Researcher: A glutamate in a short loop between helices marks this site on a BadM/Rrf2 family transcriptional regulator from Rhizobiaceae.

The target is: MEWTIHCCVTLAALPRSEFLSTRELAELYGLPKEYLSKAMQALSRARLLDKAMGPTGGYRLARPDSDINVLDIVEAIEGRAPLFTGTGLGRRSNERSDEGPDCPLNQVMMRADEAWRKVMREVTIKDLRLSAENKGQGS

The starting antibody Fv is: VH: EVQLVQSGAEVKKPGSSVKVSCKASGYTYPIDYIHWVRQAPGQGLEWIGEIIIGIARTKYNQKFKDRATLTVDKSTSTAYMELSSLRSEDTAVYYCARMPAITQPYGFDVWGQGTLVTVSS VL: DIQMTQSPSSVSASVGDRVTITCKASQSIGTDLAWYQQKPGKSPKLLIYKVGNLYSGVPSRFSDSGSGTDFTLTISSLQPEDFATYFCQQSNSLPLTFGGGTKVEIK

This is the structural model for those sequences.
């Protein structure tokens, strides 16, 4: 997940005419090419990346980096379902009502998921790129 | 602070090659560009090409495509420009210059000190 | 290739004068223009990039304007350290190209 976000920041930093291949991105950060390839394809299917074919082809951001947040990337890779569902502490719903049991651990995990999603939605790829710029200028 | 330090002046014969080095000190991003630009005595500036430090991807001015080779050694943070089949009109000061990528494209903010290459028989 | 035509080729001026240098592109480059200062025997120094963006440490007496094909660099009140040659440079398309330069000399 972190590597995928880094790749998006990298793509955002280059001119719109530049595309980077999966091989180039993998080489740049020492990443597993096959894992990164799966992630890049998922982002392209979610319309977060443009793909160009041919020997100078690859990926770039499909939209301005101010229009893509971290949650968009996470959902493209992991899907929109909550990460912590069905922890196993709740009561079985088929023996009670269809509204489901009130599980204290499941409720904590749902609240954590909501808080986590809120944070991710508020951070854009542009925000992350500008944070990297400040550190680079300061050293 | 980023600094670019180039190799020393060279005197070459026509038909030979020259390889100019450009060592980066300080912090650089792997996606920053190193550009190569030359200036003949009393003349303006001429762009030779660019290389992305972290992936060694190159683009060349078509004028130099068959004679210029840009490379990078990531382990020493050193970029190289090699120019082959030298002629007297290749006599110039050769510069390396950085264009940062993270801040989006803006001009060459760091320049090497220049390397005088003199081609004479 | 985009041709960058710079004028005048030289200008004689006194300390305190306002100096204006023009740069014309052979086709539109939007605002993808930079200005450099070069003193004899020295590397160029970046003054302004992407029209209107003053590089860090550059005095506010330097400014530029323009878009498309016509651009200007202005030094509002010339100082002794400003006697140099000035170049424009386009970054809209490869190959990157420079203007021929304008030498600012003591009158």
């Amino acid at each position: 997940m972190e590597w995928t976000i880094h790749c998006c920041v990298t793509l955002a930093a280059l001119p719109r005419s530049e595309f980077l291949s999966t091989r180039e991105l993998a080489e740049l950060y020492g990443l597993p090419k096959e894992y990164l390839s799966k992630a890049m394809q998922a982002l392209s299917r979610a319309r977060l990346l443009d793909k160009a074919m041919g020997p100078t082809g690859g990926y770039r951001l499909a939209r301005p980096d101010s229009d893509i947040n971290v949650l968009d990337i996470v959902e493209a890779i992991e899907g929109r379902a909550p990460l912590f569902t069905g922890t196993g502490l709740g009561r079985r719903s088929n023996e009670r009502s269809d509204e489901g049991p009130d599980c204290p651990l499941n409720q904590v995990m749902m609240r954590a998921d909501e808080a986590w999603r809120k944070v991710m939605r508020e951070v854009t790829i542009k925000d992350l790129r500008l944070s990297a710029e400040n550190k680079g200028q300061g050293s | 602070e980023v600094q670019l330090v180039q190799s020393g002046a060279e005197v070459k014969k026509p038909g030979s090659s020259v390889k100019v080095s450009c060592k980066a000190s300080g912090y650089t991003y792997p996606i920053d560009y190193i550009h190569w630009v030359r200036q003949a005595p009393g003349q303006g500036l001429e762009w030779i090409g660019e290389i992305i430090i972290g992936i060694a991807r190159t683009k060349y001015n078509q004028k130099f495509k068959d004679r210029a080779t840009l490379t990078v050694d990531k382990s020493t943070s050193t970029a190289y420009m090699e120019l082959s089949s030298l002629r007297s009109e290749d006599t110039a000061v050769y510069y390396c210059a950085r264009m940062p990528a993270i801040t989006q494209p803006y001009g060459f903010d760091v320049w090497g000190q220049g390397t005088l290459v003199t081609v004479s028989s | 290739d985009i041709q960058m035509t710079q004028s005048p080729s030289s200008v004689s001026a006194s300390v305190g004068d306002r100096v204006t240098i023009t740069c014309k592109a052979s086709q539109s480059i939007g605002t993808d223009l930079a200005w450099y200062q070069q003193k004899p025997g020295k590397s160029p120094k970046l003054l302004i990039y992407k029209v209107g963006n003053l590089y860090s440490g550059v005095p506010s007496r330097f400014s530029d304007s323009g878009s498309g094909t016509d651009f200007t660099l202005t030094i509002s009140s010339l100082q002794p350290e400003d006697f140099a040659t000035y170049f424009c440079q386009q970054s809209n398309s490869l190959p990157l190209t420079f203007g021929g330069g304008t030498k600012v000399e003591i009158k």

How do they meet?

Modeller: Every structure and binding outcome here is a computed prediction, not a measurement. HC and LC mark the binder's heavy and light chains, numbered sequentially; unprefixed residues are the target's. That glutamate, Glu18, forms salt bridges with HC Arg57 and HC Lys59. HC Ile31 and HC Ile55 rest against Leu28, while CDR-H3 reaches Ala13, Arg129 and Glu133.

Researcher: Take the best design so far as the template. Is HC Arg57 to Lys with HC Pro100 to Gln an improvement or a regression?

Modeller: A predicted improvement, so this becomes the template. In CDR-H2, the lysine keeps the positive charge, the salt bridges to Glu18 and Glu24 and the hydrogen bond to Phe19's backbone, and also packs against both glutamates. HC Tyr33 gains a hydrogen bond to Glu18. HC position 100, in CDR-H3, has no stable contact either way. Either substitution could be responsible.

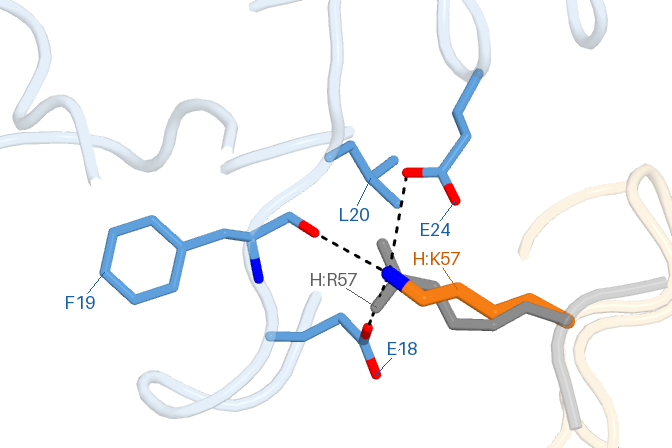
HC Arg57 to Lys beside Glu18, Phe19 and Glu24, with the old side chain gray, the new orange and target residues blue. Dashes in these pictures mark polar contacts in a single prediction; the discussion ignores those that don't recur across predictions.

Researcher: Is binding gained or reduced with HC Ile31 to Phe and HC Ala101 to Pro?

Modeller: Reduced, in the prediction, so the template stays. The CDR-H1 phenylalanine meets Leu28 as isoleucine did, and proline sits more firmly on Ala13 and Leu14. However, HC Gln104 loses its hydrogen bond to Ala12's backbone, perhaps because proline constrains CDR-H3.

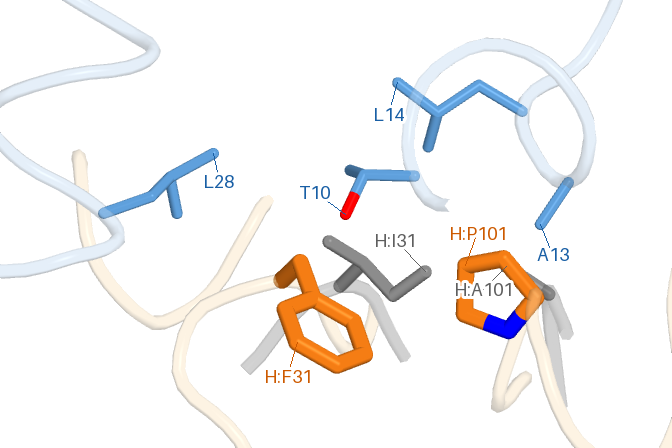
HC Ile31 to Phe and HC Ala101 to Pro, with Thr10, Ala13, Leu14 and Leu28.

Researcher: Which way, if any, does binding move with HC Ile53 to Leu?

Modeller: Predicted binding stays about level, and the template is kept. Neither isomer holds a target contact from this CDR-H2 position, which may explain the tolerance.

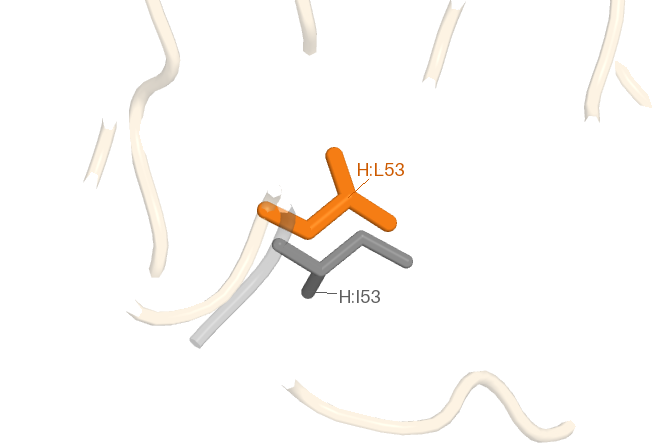
HC Ile53 to Leu, with no target residue near enough to draw.

Researcher: True or false: HC Lys57 to Arg, HC Ala101 to Leu and HC Thr103 to Gln together change binding very little.

Modeller: False; modelled binding improves, giving a new template. Leucine packs against Ala13 and Leu14, a nonpolar patch that alanine only grazed. Arginine holds Glu24 and Phe19's backbone but gives up Glu18, and glutamine only brushes Glu133, where threonine packed. The binder shifts: HC Ile102 meets Thr10, HC Pro105 meets Glu133, and LC Asn92 bonds backbone to backbone with Arg16, while HC Tyr33 loses contacts. Covering the patch plausibly helps, though leucine's effect isn't isolated.

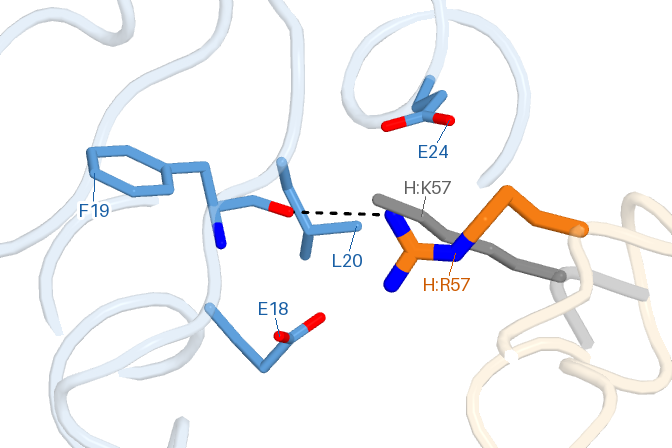
HC Lys57 to Arg, with Glu18, Phe19, Leu20 and Glu24.

Researcher: Is HC Ile102 to Leu with HC Pro105 to Ser an improvement or a regression?

Modeller: A large predicted regression. In CDR-H3, leucine trades Thr10 for Ala13 and Arg129, and serine loses proline's packing against Ala13 and Glu133. The binder moves, breaking the LC contacts with Arg16 and Glu18. The branched isoleucine, the rigid proline or both may set the loop's shape.

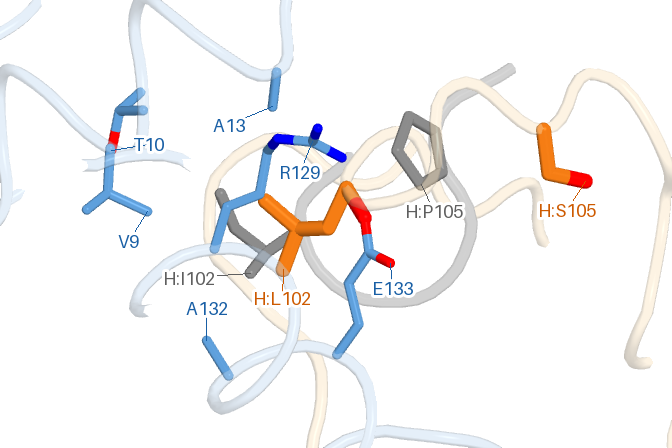
HC Ile102 to Leu and HC Pro105 to Ser, near Thr10, Ala13, Arg129 and Glu133.

Researcher: Do HC Tyr29 to Leu and HC Gln100 to Asp gain binding or reduce it?

Modeller: They sharply reduce predicted binding, leaving no reliable placement on the target. Neither original residue, in CDR-H1 and CDR-H3 respectively, has a lasting target contact, so the contacts don't explain this.

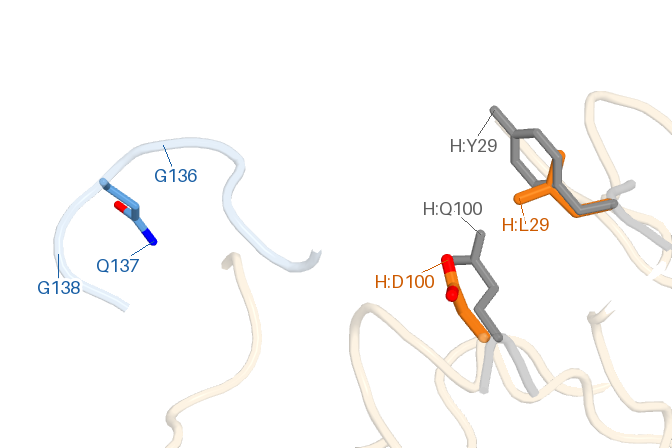
HC Tyr29 to Leu and HC Gln100 to Asp, with Gly136, Gln137 and Gly138.

Researcher: What direction does binding take with HC Tyr33 to Val, HC Ile52 to Trp and HC Leu101 to Tyr?

Modeller: Steeply downward, as computed. Valine loses a faint CDR-H1 contact with Leu14. Tryptophan packs against Leu14 and Leu20 from CDR-H2, where isoleucine only skimmed the target, and the new tyrosine covers Ala13 and Pro15, leaving Leu14. The added bulk may displace the binder, since LC contacts with Arg16 and Glu18 disappear.

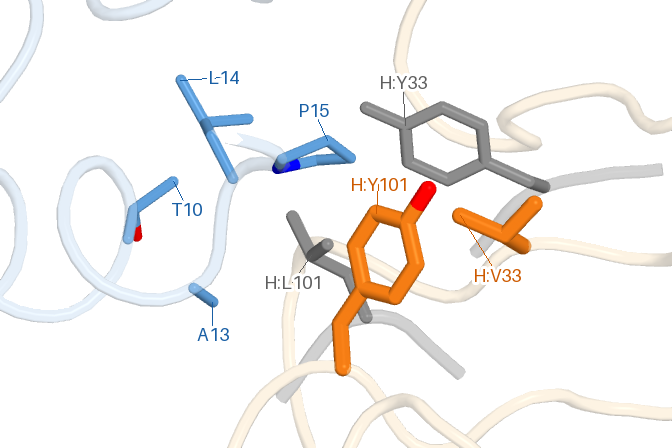
HC Leu101 to Tyr and HC Tyr33 to Val, beside Ala13, Leu14 and Pro15.

Researcher: True or false: HC Gln100 to Glu, HC Leu101 to Ala and HC Ile102 to Leu make little difference.

Modeller: False; expected binding deteriorates badly, and the complex becomes uncertain. Alanine shortens the side chain covering Ala13 and Leu14, leucine reshapes the one on Thr10, and glutamate brings negative charge toward an acidic site. Any of these could contribute.

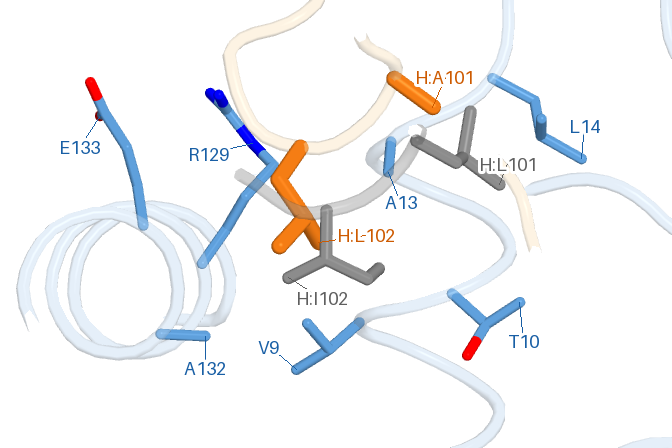
HC Ile102 to Leu and HC Leu101 to Ala, with Thr10, Ala13, Leu14 and Arg129.

Researcher: Does HC Arg57 to Asn with HC Gln103 to His improve on the template or fall behind?

Modeller: It is predicted to fall far behind. Asparagine hydrogen-bonds to Glu24, but the salt bridge and the bond to Phe19's backbone are gone. Histidine engages more than glutamine did, bonding to Ala132's backbone and packing against Glu133 and Gly136. The missing charge may outweigh that, or histidine may itself fit poorly.

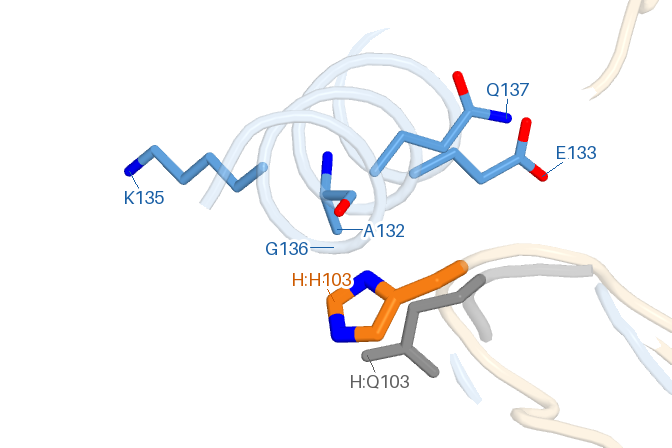
HC Gln103 to His, near Ala132, Glu133 and Gly136.

Researcher: With HC Tyr29 to Thr and HC Pro105 to Val, is binding gained or reduced?

Modeller: Reduced, by prediction. HC position 29 still has no stable contact, and valine fails to replace proline against Ala13 and Glu133. The binder settles differently, losing contacts with Thr10, Arg16 and Glu18. This resembles the serine design, suggesting the ring matters, although both carry a second substitution.

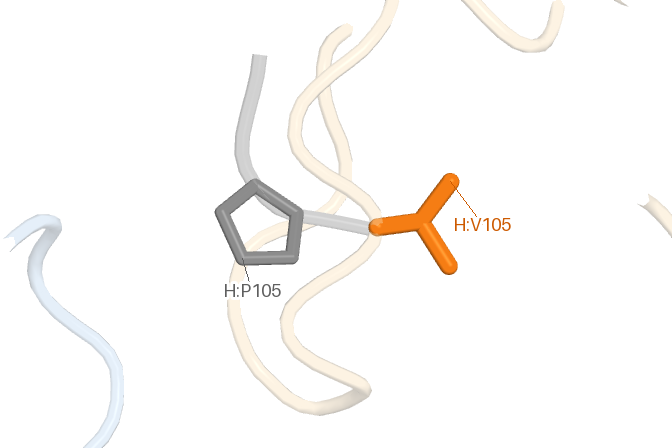
HC Pro105 to Val, with the old binder overlaid on the new pose and no target residue near enough to draw.

Researcher: Which way does HC Ile52 to Met send binding?

Modeller: Far downward in the model, with no dependable binding arrangement. Isoleucine only grazes Leu20 and Leu28, so contacts hardly explain the drop. Its compact, branched shape may support CDR-H2 in a way that flexible methionine, and perhaps bulky tryptophan, cannot.

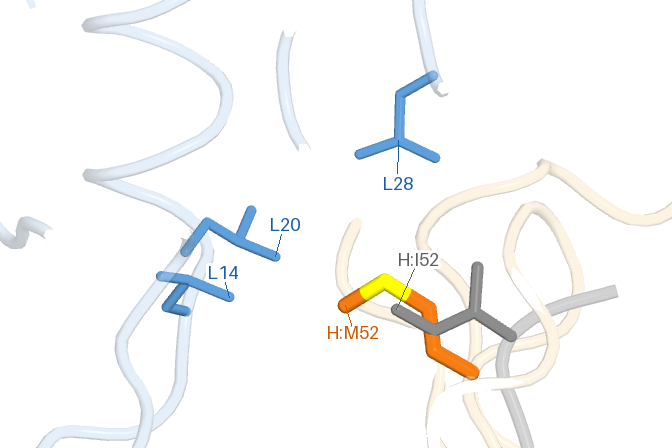
HC Ile52 to Met, with Leu14, Leu20 and Leu28.

Researcher: True or false: HC Gln103 to Asn changes binding very little.

Modeller: False; predicted binding deteriorates greatly, and the binder has no convincing placement. Asparagine keeps the amide on a side chain one carbon shorter. Glutamine's light touch on Ala132 and Glu133 doesn't account for such a loss; an effect on CDR-H3 conformation is possible.

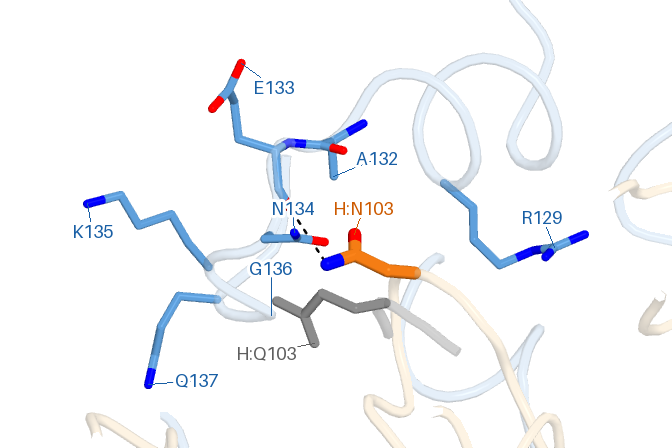
HC Gln103 to Asn, near Arg129, Ala132 and Glu133.

Researcher: Are LC Tyr49 to Arg, LC Asn92 to Arg and LC Leu94 to Tyr an improvement or a regression?

Modeller: A severe computed regression, with no trustworthy complex. In the template, the framework tyrosine brushes Glu133, while in CDR-L3 the backbone bonds to Arg16 and Ser17 and the leucine lies against Glu18. Larger side chains might disturb that close fit, or an added arginine might repel Arg16.

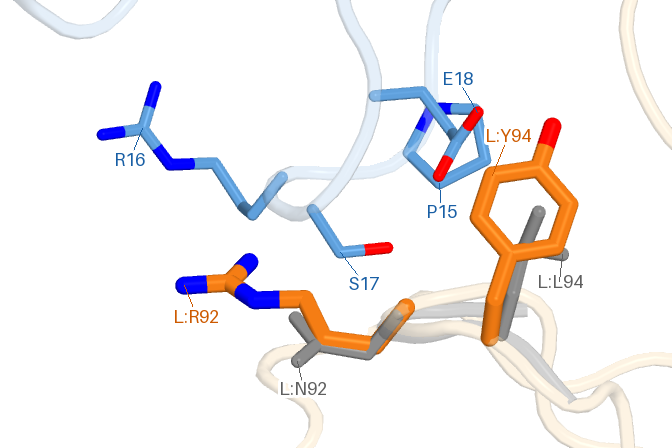
LC Leu94 to Tyr and LC Asn92 to Arg, overlaid on the template's pose beside Arg16, Ser17 and Glu18.

Researcher: Is binding gained or reduced with HC Ile55 to Thr and HC Tyr106 to Asp?

Modeller: Greatly reduced, the prediction says, and the pose is unresolved. The isoleucine spans Glu24, Glu27 and Leu28 along a helix, and the CDR-H3 tyrosine covers Pro15. Smaller polar replacements probably sacrifice that packing.

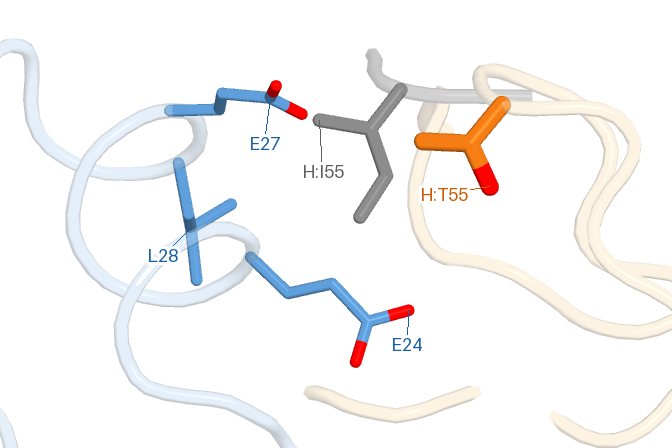
HC Ile55 to Thr, with Glu24, Glu27 and Leu28.

Researcher: In which direction does binding move with HC Gln103 to Thr?

Modeller: Upward: predicted binding improves, and this becomes the template. Threonine only brushes Ala132 and Glu133, as glutamine did, so contacts offer no explanation. Branching near the backbone may steady CDR-H3 better than either amide does.

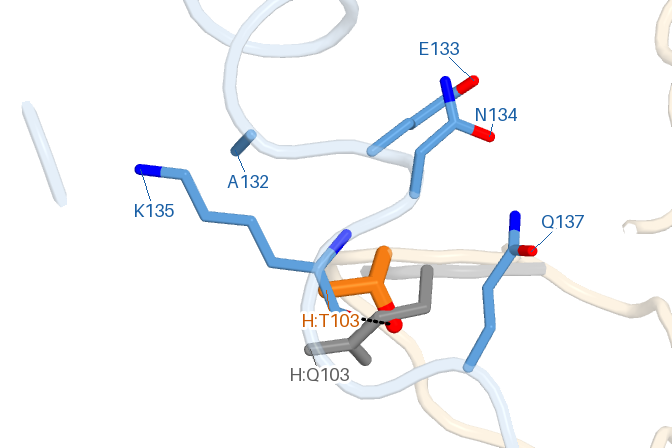
HC Gln103 to Thr, near Ala132 and Glu133.

Researcher: True or false: HC Ile52 to Met with HC Leu101 to Ala leaves binding much the same.

Modeller: False; modelled binding deteriorates steeply, with no reliable pose, so the template stands. Alanine removes the bulk that covered Ala13 and Leu14, but methionine near Leu20 and Leu28 was already damaging alone, so alanine's share is unknown.

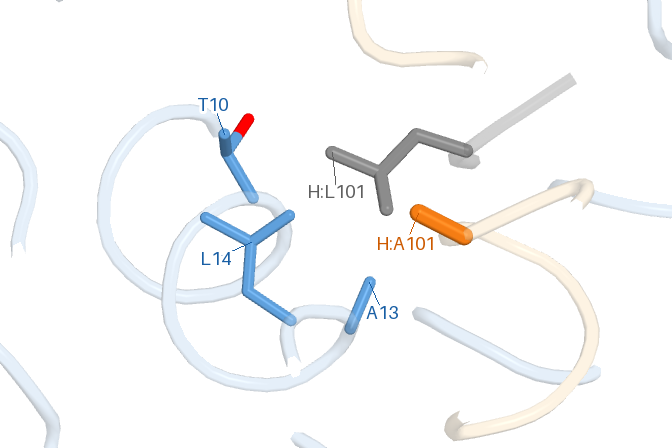
HC Leu101 to Ala, with Thr10, Ala13 and Leu14.

Researcher: Which design is best overall?

Modeller: The current template, predicted to bind far better than the start, with moderate confidence in its interface. HC Arg57 and HC Thr103 are restored, so only HC Pro100 to Gln and HC Ala101 to Leu remain.

Its sequence is: VH: EVQLVQSGAEVKKPGSSVKVSCKASGYTYPIDYIHWVRQAPGQGLEWIGEIIIGIARTKYNQKFKDRATLTVDKSTSTAYMELSSLRSEDTAVYYCARMQLITQPYGFDVWGQGTLVTVSS VL: DIQMTQSPSSVSASVGDRVTITCKASQSIGTDLAWYQQKPGKSPKLLIYKVGNLYSGVPSRFSDSGSGTDFTLTISSLQPEDFATYFCQQSNSLPLTFGGGTKVEIK

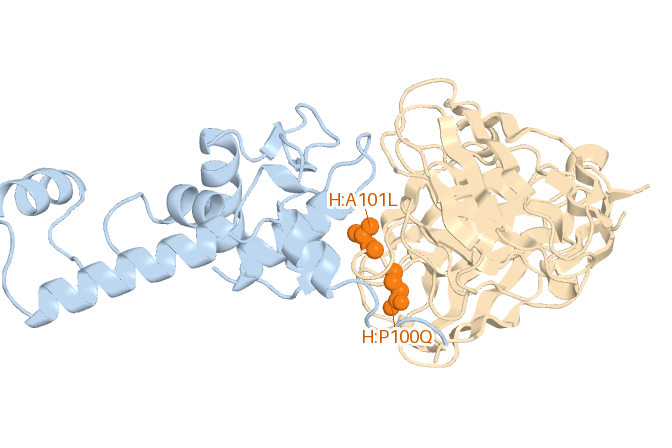
The whole final complex, with the target pale blue, the binder pale orange and side chains differing from the start as orange spheres.

Researcher: What does this target want from a binder?

Modeller: The predictions favor medium aliphatic side chains for packing: HC Leu101 on Ala13 and Leu14, HC Ile102 on Thr10, and HC Ile31 and HC Ile55 on Leu28. They favor positive charges facing the glutamates, HC Arg57 at Glu24 and HC Lys59 at Glu18, and the rings of HC Pro105 and HC Tyr106 against Glu133 and Pro15. LC Asn92 and LC Leu94 hold the target's loop through backbone hydrogen bonds.

Single substitutions give the clearest evidence, favoring branched HC Ile52 over methionine and HC Thr103 over either amide, despite their faint contacts. Combined substitutions suggest avoiding acids at HC position 100, bulky aromatics at HC positions 52 and 101, replacement of HC Ile102 or HC Pro105, and new contacts that come at the cost of the LC's hold on Arg16 and Glu18.